# How a nanobody's side chains meet the helical face of a Planctomycetaceae STAS protein

The surface this nanobody covers is a mostly greasy patch, built from helices and the loops beside them, with aromatic, aliphatic and polar side chains close together and charged residues around the edge. The target is a sulfate transporter/antisigma-factor antagonist STAS protein from Planctomycetaceae, and the sequence may be only one domain of it. The verdicts below come from predicted interface scores and the structures are modelled too; nobody has measured an affinity here.

Target sequence: MIQTSYETEVEADTIVVGFREISRFYCDGLGQELQAELEREEFARCKHILVDCEQLHYANSQFVEVLLRLSRLCEEKEGRFALCCLQDFLQQVFQVTRLESRWPVYASRDAALTELNGS

Starting nanobody sequence: QVQLQESGGGLVQAGESLRLSCAASGGTSSIVLTGWFRQAPGKEREFVASITGYDGKIYAMDFVKGRFTISRDNSKNTLYLQMNSLKPEDTAVYYCAAVIVGDDDDPLLFLFYWGQGTQVTVSS

The predicted pose of the binder on its target:
């Protein structure tokens, strides 16, 4: 299936979710589809989820619903949820909506992975 | 239902100026952030400058600093982008954007609204 809205990778115990071209695609049920993807056997041993926002320049409430859903998946596995690489406008959105105080946000993917996968 | 309407684009020569306007209507009291983006042919939409709705704080990207000025007229619900010393690389469709917080008790709900865009073409 073509998933032009996101990509997934595994780095140690962390699933890295990167969104691409999200500005063109609002899919009903994106959070549900992504949750089902991450519940597959190939991700079974991963406890942590990192959302990499490097390619994400703006977003809507569907994006927040995705973040909430992924955060709950991490809680169920007793893992950690974080974001990285917020771009300039999304940083401002997170500030004015207070999302930056809800989940850890790292400046780089490497910094996030170091923290999520241990010391 | 916020609606955004851009105007003021056009064809100009390098070194000239343009002033873009973005008139907002509908539930504008819920706007927490508004700004300008641009999209050149074959490139992704990029942030230019913004103003927060509450305290009027301005953010602008370095590539336009000193040339573009963002401002707002709250009595007209209108956002402006004054573009001076235009260069051919400023050629793009310019979009106004607004972020609003929904009316319910969940502070995590927000919406982006976009205008339809206004074309700015800078010839050498």
């Amino acid at each position: 299936m073509i998933q032009t809205s996101y990509e997934t990778e595994v780095e140690a115990d962390t699933i890295v979710v990167g969104f691409r071209e999200i500005s063109r695609f609002y899919c009903d049920g994106l959070g549900q589809e992504l949750q089902a993807e991450l519940e597959r056997e190939e991700f079974a041993r991963c406890k942590h989820i990192l959302v990499d926002c490097e390619q994400l320049h703006y977003a809507n409430s569907q994006f927040v619903e995705v973040l909430l859903r992924l955060s709950r998946l991490c809680e169920e596995k007793e893992g950690r949820f974080a974001l990285c690489c917020l771009q300039d406008f999304l940083q401002q959105v997170f500030q004015v909506t207070r999302l930056e105080s809800r989940w850890p946000v790292y400046a780089s993917r490497d910094a996030a992975l170091t923290e999520l996968n241990g010391s | 239902q916020v609606q955004l309407q851009e105007s003021g684009g056009g064809l100009v020569q390098a070194g000239e100026s343009l002033r873009l306007s973005c008139a907002a209507s509908g539930g504008t009291s819920s706007i927490v952030l508004t700004g300008w983006f641009r999209q050149a042919p074959g490139k992704e939409r990029e942030f230019v400058a913004s103003i927060t709705g509450y305290d009027g704080k301005i953010y602008a990207m370095d590539f336009v600093k000193g040339r573009f000025t963002i401002s707002r007229d709250n009595s007209k619900n209108t956002l402006y982008l004054q573009m001076n010393s235009l260069k051919p690389e400023d050629t793009a469709v310019y979009y106004c954007a607004a972020v609003i917080v929904g009316d319910d008790d969940d502070p995590l709900l927000f919406l982006f609204y976009w205008g339809q865009g206004t074309q700015v073409t800078v010839s050498s």

Residue numbers simply count along each chain, so they don't follow an antibody numbering scheme.

On the target, Phe89, Gln92, Val93 and Val96 lie along a helix at the center of the patch, with Asp88 beside them. Tyr58, Ala59, Asn60 and Ser61 border it on one side. Val64, Leu68, Thr97, Leu99 and Arg102 form another stretch. In the starting model, the binder's CDR1 residues Val32 and Leu33 and its CDR3 residues Phe110 and Phe112 cover much of the greasy area. CDR2 sits near Gln92, and framework residues Phe37, Arg45, Phe47 and Trp114 add contacts around Tyr58 and Phe89.

## CDR3 over Phe89, Val93 and the Ser61 loop

Trial 1 is F112L, in the binder's CDR3. The mutation is favored by the calculation, so Leu112 enters the parent sequence. The original Phe112 rests against the target's Ala59, Phe89 and Val93. Leu112 keeps Phe89, picks up Tyr58 and gives up the other two, while the binder's Phe110 now reaches Ala59. Leucine is smaller but still hydrophobic, which probably lets it stay compatible with this greasy area. The contacts alone don't show why it should do better than phenylalanine.

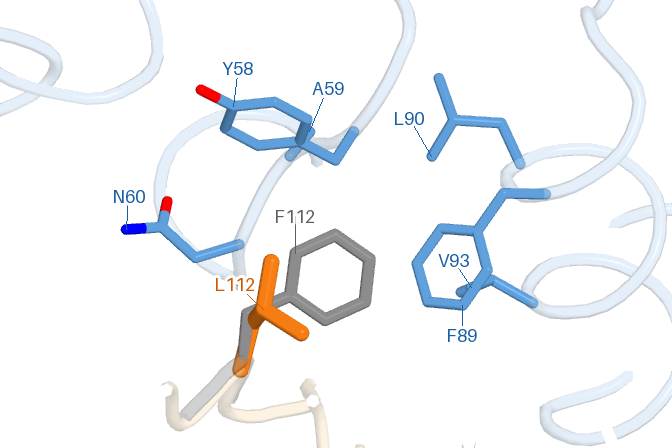
Close-up of F112L, with the old binder side chain in gray, the new one in orange, and target residues including Tyr58, Ala59, Phe89 and Val93 in blue. The close-ups each come from a single predicted structure, whose polar contacts are dashed; the description keeps to bonds found in a majority of the models.

Trial 2 combines T34S + S50T + F110I + L112F, touching all three CDRs. The set is favored by the calculation, and all four mutations carry forward. Position 112 is therefore phenylalanine again, but now beside an isoleucine at 110. Ile110 sits against the target's Val64, Thr97 and Leu99, whereas Phe110 had spread over Ala59, Asn60, Val64, Val93 and Thr97. Phe112 takes over Ala59, Asn60 and Val93 while keeping Phe89, and its backbone hydrogen-bonds to Ser61, a job previously done by the backbone of residue 110.

In CDR2, Ser50 loses its hydrogen bond to Gln92, and Thr50 rests on Phe89 instead. Residue 34 has no steady target contact either way. A plausible reading is that the two hydrophobic CDR3 side chains share the greasy surface well in this arrangement, but no single mutation can claim the gain.

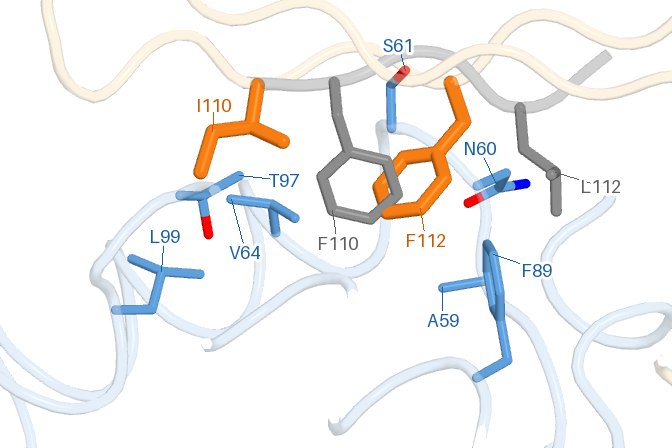
Close-up of F110I and L112F in the binder, with target residues including Ala59, Ser61, Val64, Phe89, Thr97 and Leu99.

## CDR1 and CDR2 beside Asp88, Gln92 and Val96

Trial 3 is K57T, in CDR2. It is neither favored nor disfavored by the calculation, and the parent sequence keeps Lys57. Neither lysine nor threonine has a steady contact with the target, so swapping a charged side chain for a small polar one probably matters little here.

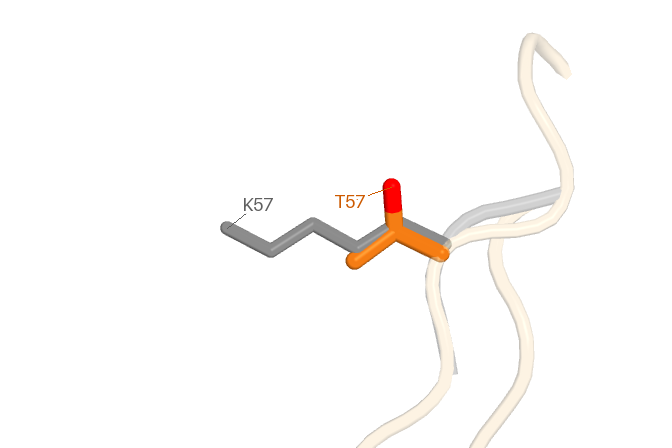
Close-up of K57T in the binder's CDR2, where no target residue is close enough to be drawn.

Trial 4 pairs L33D in CDR1 with Y59F in CDR2. The pair is strongly disfavored by the calculation, and neither mutation is kept. In the parent, Leu33 lies against the target's Gln92, Val93 and Val96, while Tyr59 touches Asp88 and Gln92 and hydrogen-bonds to Asp88. The variant has no placement reliable enough to read new contacts from. A charged aspartate is likely a poor fit beside two valines, and phenylalanine has no hydroxyl with which to replace tyrosine's hydrogen bond. The trial can't say which change costs more.

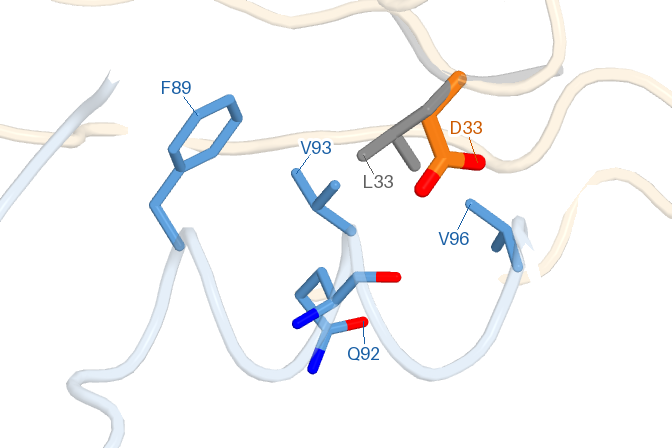
Close-up of L33D, with the variant laid onto the earlier design's pose, near target residues Phe89, Gln92, Val93 and Val96.

Trial 5 brings V32I + T50Y + Y59N + L108I. Together they are strongly disfavored by the calculation, so the parent sequence stands. Some contacts survive: Ile32 still meets Val96, and Tyr50 touches Phe89 and Gln92, even adding a hydrogen bond to Gln92. Asn59, however, has no steady target contact, so the link to Asp88 disappears. In CDR3, Ile108 keeps Arg102 but loses Leu68, while Leu33 shifts from Val96 toward Phe89. The loss around residue 59 may weigh heavily, though four simultaneous mutations leave the blame shared.

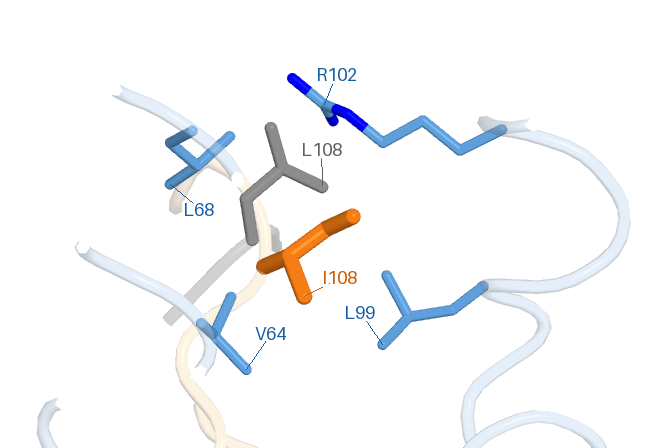
Close-up of L108I in the binder's CDR3, with target residues Val64, Leu68, Leu99 and Arg102.

## CDR3 between Ser61 and Thr97

Trial 6 joins V101Y + F112M, both in CDR3. The pair is disfavored by the calculation, and the parent keeps Val101 and Phe112. Tyr101 holds the same target contact as Val101, against Thr97. Met112 retains Asn60 and the backbone hydrogen bond to Ser61, but loses Ala59, Phe89 and Val93. Methionine is hydrophobic but lacks an aromatic ring, which may make it a weaker partner for this part of the patch. The added bulk at 101 could contribute too.

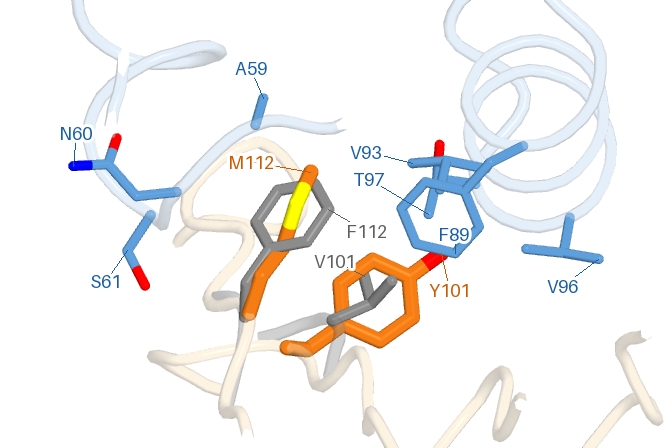
Close-up of V101Y and F112M, with target residues including Ala59, Asn60, Ser61, Phe89, Val93 and Thr97.

Trial 7 is Y59I + I110N, one mutation in CDR2 and one in CDR3. This combination is strongly disfavored by the calculation, and neither is carried forward. Ile59 still touches Gln92 but loses both the contact and the hydrogen bond with Asp88. Asn110 only grazes Ser61, where Ile110 had covered Val64, Thr97 and Leu99. Nearby, the binder's Met61 also loses Asp88, while Leu108 gains Leu99. Putting a polar side chain on a largely hydrophobic spot is a likely part of the problem, but the change at 59 is mixed in with it.

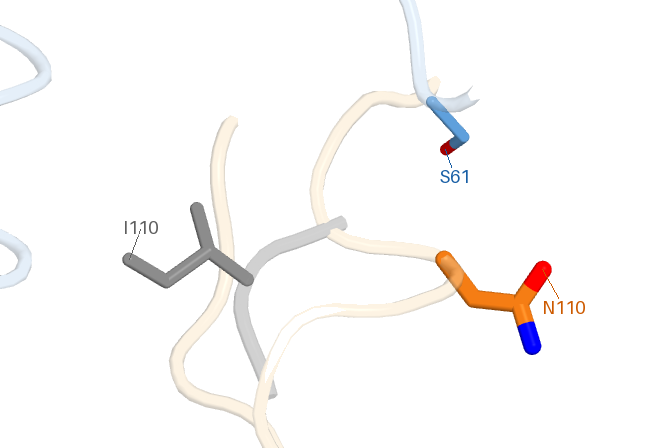
Close-up of I110N, with the old binder laid onto the new pose, near target residue Ser61.

Trial 8 is L111D, alone, in CDR3. The calculation sees no real difference from the parent sequence, which keeps Leu111 for now. That leucine makes only marginal contact with the target's Ser61, while Asp111 forms a hydrogen bond to it. In the same model, the binder's Ile110 loses Val64. The new polar contact may be offset by that lost hydrophobic one.

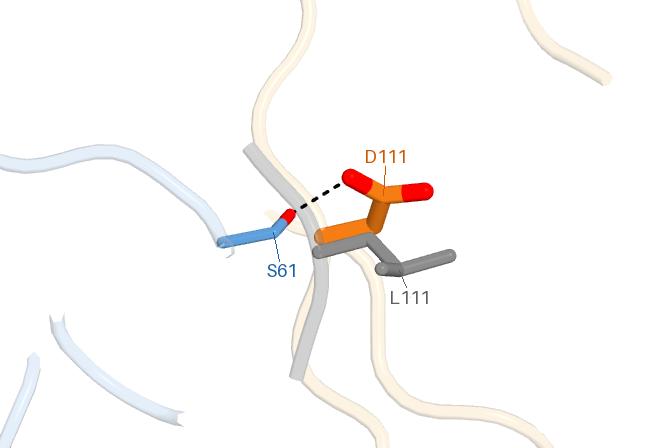
Close-up of L111D in the binder's CDR3, with target residue Ser61.

## CDR2 facing Phe89 and Val96

Trial 9 is T52R, in CDR2. It comes out level with the parent sequence, so Thr52 remains. Threonine and arginine both rest against the target's Val96, and the arginine gains no recorded partner for its charge. That unchanged contact fits the neutral outcome.

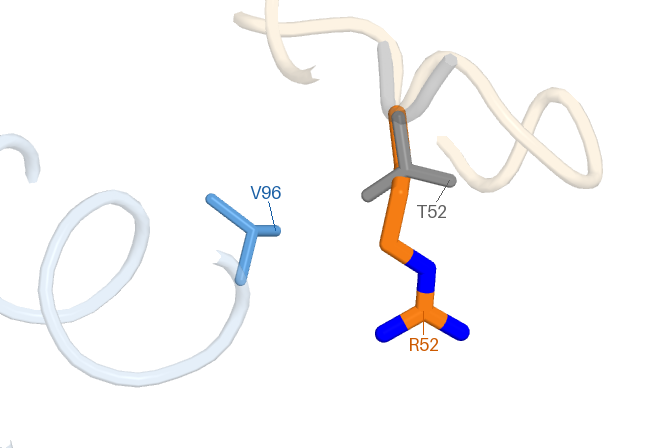
Close-up of T52R in the binder's CDR2, with target residue Val96.

Trial 10 takes T50H + Y59H, both in CDR2. The pair is strongly disfavored by the calculation and is not kept. His50 moves from Phe89 to Gln92, and His59 is left with only a marginal approach to Asp88, without tyrosine's hydrogen bond or its contact with Gln92. Other binder residues partly fill in: Leu33 and Val99 reach Phe89, and Phe112 reaches Leu90. These gains evidently don't compensate in the prediction. Losing Tyr59's polar and aromatic contacts is a reasonable suspect, but His50 changes at the same time.

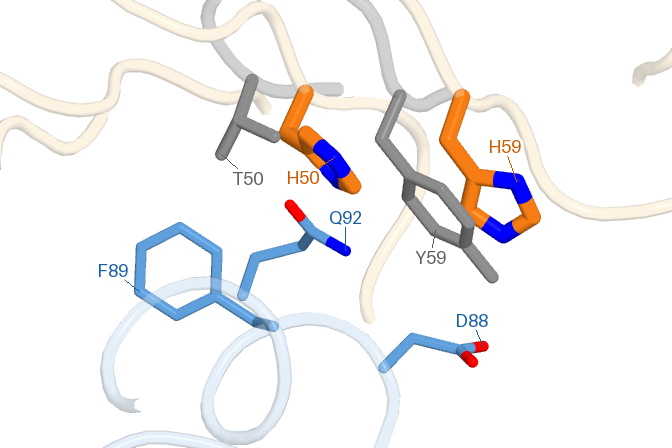
Close-up of T50H and Y59H in the binder's CDR2, with target residues Asp88, Phe89 and Gln92.

## All three CDRs across the helices

Trial 11 spreads L33Y + T50N + Y59F + L108Y over all three CDRs. The set is strongly disfavored by the calculation, and the parent sequence is unchanged. Before mutation, Leu33 covers Gln92, Val93 and Val96, Thr50 meets Phe89, Tyr59 holds Asp88 and Gln92, and Leu108 sits against Leu68 and Arg102. The model gives no dependable placement for the variant, so its own contacts can't be described. Larger side chains at 33 and 108 may be hard to fit where leucines sat, but nothing here separates the four.

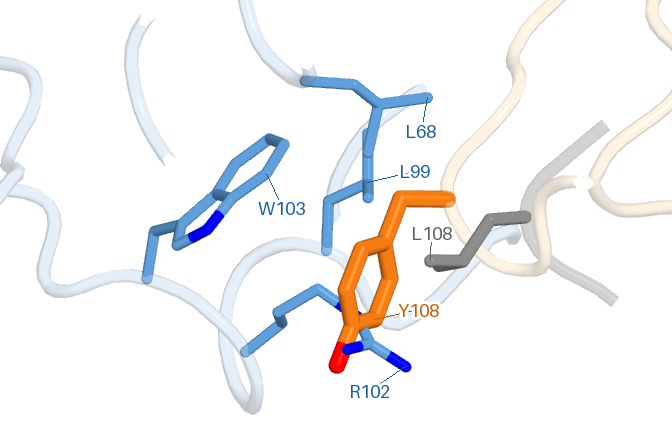
Close-up of L108Y, with the variant laid onto the earlier design's pose, near target residues Leu68, Leu99, Arg102 and Trp103.

Trial 12 tests V32Y + L33G + Y59F + L108T, again across the three CDRs. The calculation puts this set about level with the parent sequence, and none of it is carried forward. The binder adopts a different pose, however. Tyr32 and Gly33 have only marginal contact with Thr97 and Val96, and Phe59 lies against Arg98 instead of Asp88 and Gln92. Thr108 leaves Leu68 and Arg102 for Asn60 and Gln62, with hydrogen bonds to Asn60 and, through its backbone, to Ser61. The new polar contacts may make up for lost hydrophobic ones. Because the pose changes, this result doesn't show that these residues are interchangeable in the original one.

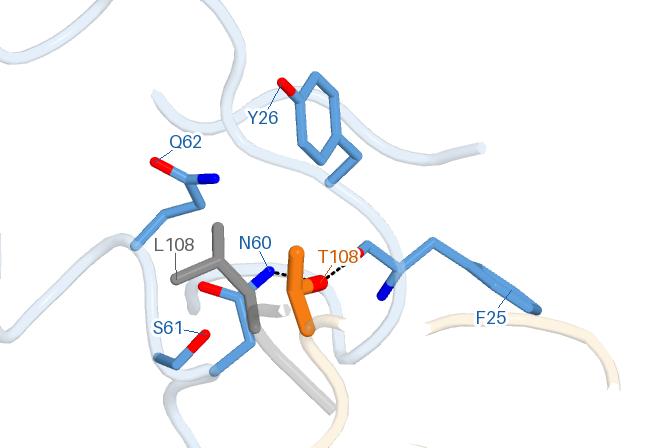
Close-up of L108T, with the old binder laid onto the new pose, near target residues Phe25, Tyr26, Asn60, Ser61 and Gln62.

Trial 13 is T50L + T52F, in CDR2. The pair is strongly disfavored by the calculation, so both threonines stay. Leu50 trades Phe89 for Gln92, while Phe52 keeps Thr52's contact with Val96. The binder's Leu33 gains Phe89. On paper these changes look modest, and the contacts don't account for so large a drop. Added bulk at two nearby positions is one possible reason.

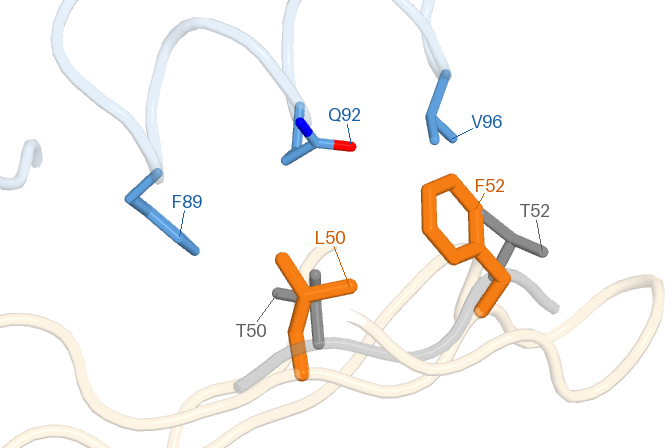
Close-up of T50L and T52F in the binder's CDR2, with target residues Phe89, Gln92 and Val96.

## CDR3 beside Leu68, Leu99 and Arg102

Trial 14 is D104P, in CDR3. It is scored much like the parent sequence, which retains Asp104. Neither aspartate nor proline at 104 has a steady target contact, but the neighborhood shifts: the binder's Pro107 gains Leu68 and Arg102, Leu108 swaps Arg102 for Glu65, and Ile110 loses Val64. Gains and losses seem roughly to cancel.

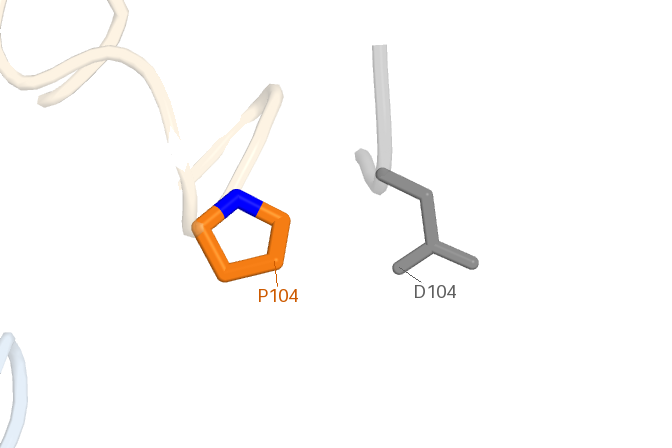
Close-up of D104P, with the old binder laid onto the new pose, where no target residue is close enough to be drawn.

Trial 15 is I100T + L111D, both in CDR3. The pair is favored by the calculation, and both mutations join the parent sequence. Asp111 again hydrogen-bonds to Ser61, replacing leucine's marginal contact. Residue 100 has no steady target contact as isoleucine or threonine, yet Pro107 gains Leu68, Leu99 and Arg102, while Leu108 loses Arg102. L111D alone was neutral in trial 8, so the advantage seems to need I100T, either by itself or in combination. I100T was never tried alone, and the contacts don't settle which.

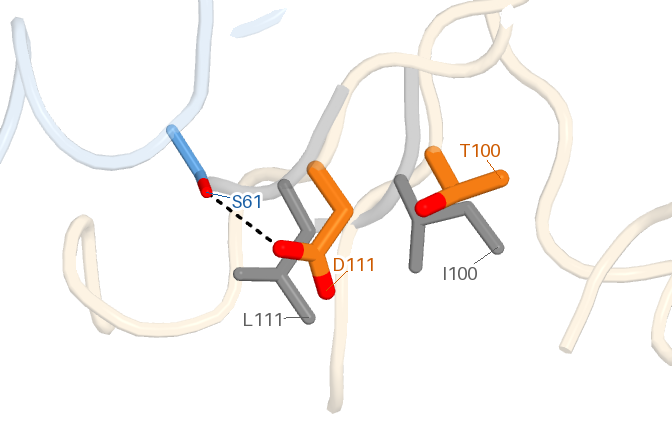
Close-up of I100T and L111D in the binder's CDR3, with target residue Ser61.

The overall best is the sequence from trial 15, which the calculation strongly favors over the starting nanobody. It differs from the start by T34S + S50T + I100T + F110I + L111D, with Phe112 back in place.

Final nanobody sequence: QVQLQESGGGLVQAGESLRLSCAASGGTSSIVLSGWFRQAPGKEREFVATITGYDGKIYAMDFVKGRFTISRDNSKNTLYLQMNSLKPEDTAVYYCAAVTVGDDDDPLLIDFYWGQGTQVTVSS

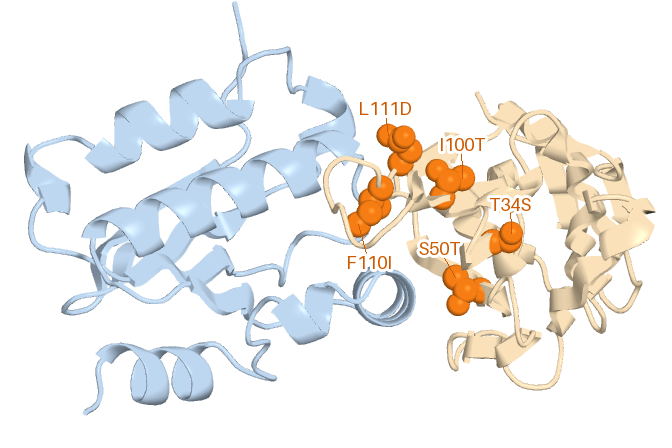
The whole final complex, with the target in pale blue, the binder in pale orange, and the side chains that differ from the start as orange spheres.

## What this target wants from a binder

The predictions favor a hydrophobic CDR3 core over the central helix and its neighbors. Isoleucine at 110 suits Val64, Thr97 and Leu99, and phenylalanine at 112 covers Ala59, Asn60, Phe89 and Val93. The best choice at 112 seems to depend on 110, since leucine was favored there while 110 was still phenylalanine. Asparagine at 110 and methionine at 112 both appear in disfavored pairs.

In CDR1, leucine at 33 is the safest choice against Gln92, Val93 and Val96. Aspartate and tyrosine there belong to strongly disfavored sets, and glycine appears only in the neutral set that changes the pose. Valine at 32 meets Val96, but its replacements were never tested alone.

In CDR2, keep tyrosine at 59, which can both touch Gln92 and hydrogen-bond to Asp88. Every set that replaces it is strongly disfavored except the one that moves the binder, although it was never changed alone. Threonine at 50 is the best supported choice: tyrosine, histidine, asparagine and leucine all arrive in strongly disfavored sets. Position 52 tolerates arginine, while phenylalanine is doubtful because it came with a change at 50.

At the edge, polar and charged side chains have a place. Asp111 offers Ser61 a hydrogen bond, though its benefit appears only alongside Thr100. In the final model, the binder's Asp105 forms a salt bridge with Arg98, and its Glu44 forms one with Arg24 despite the like charge of nearby Glu21. Pro107 and Leu108 cover Leu68, with Pro107 also reaching Leu99 and Arg102. Isoleucine and tyrosine at 108 appear only in strongly disfavored sets, so leucine remains the cautious choice. Lys57 and Asp104 look more open to change, as K57T and D104P were each neutral alone.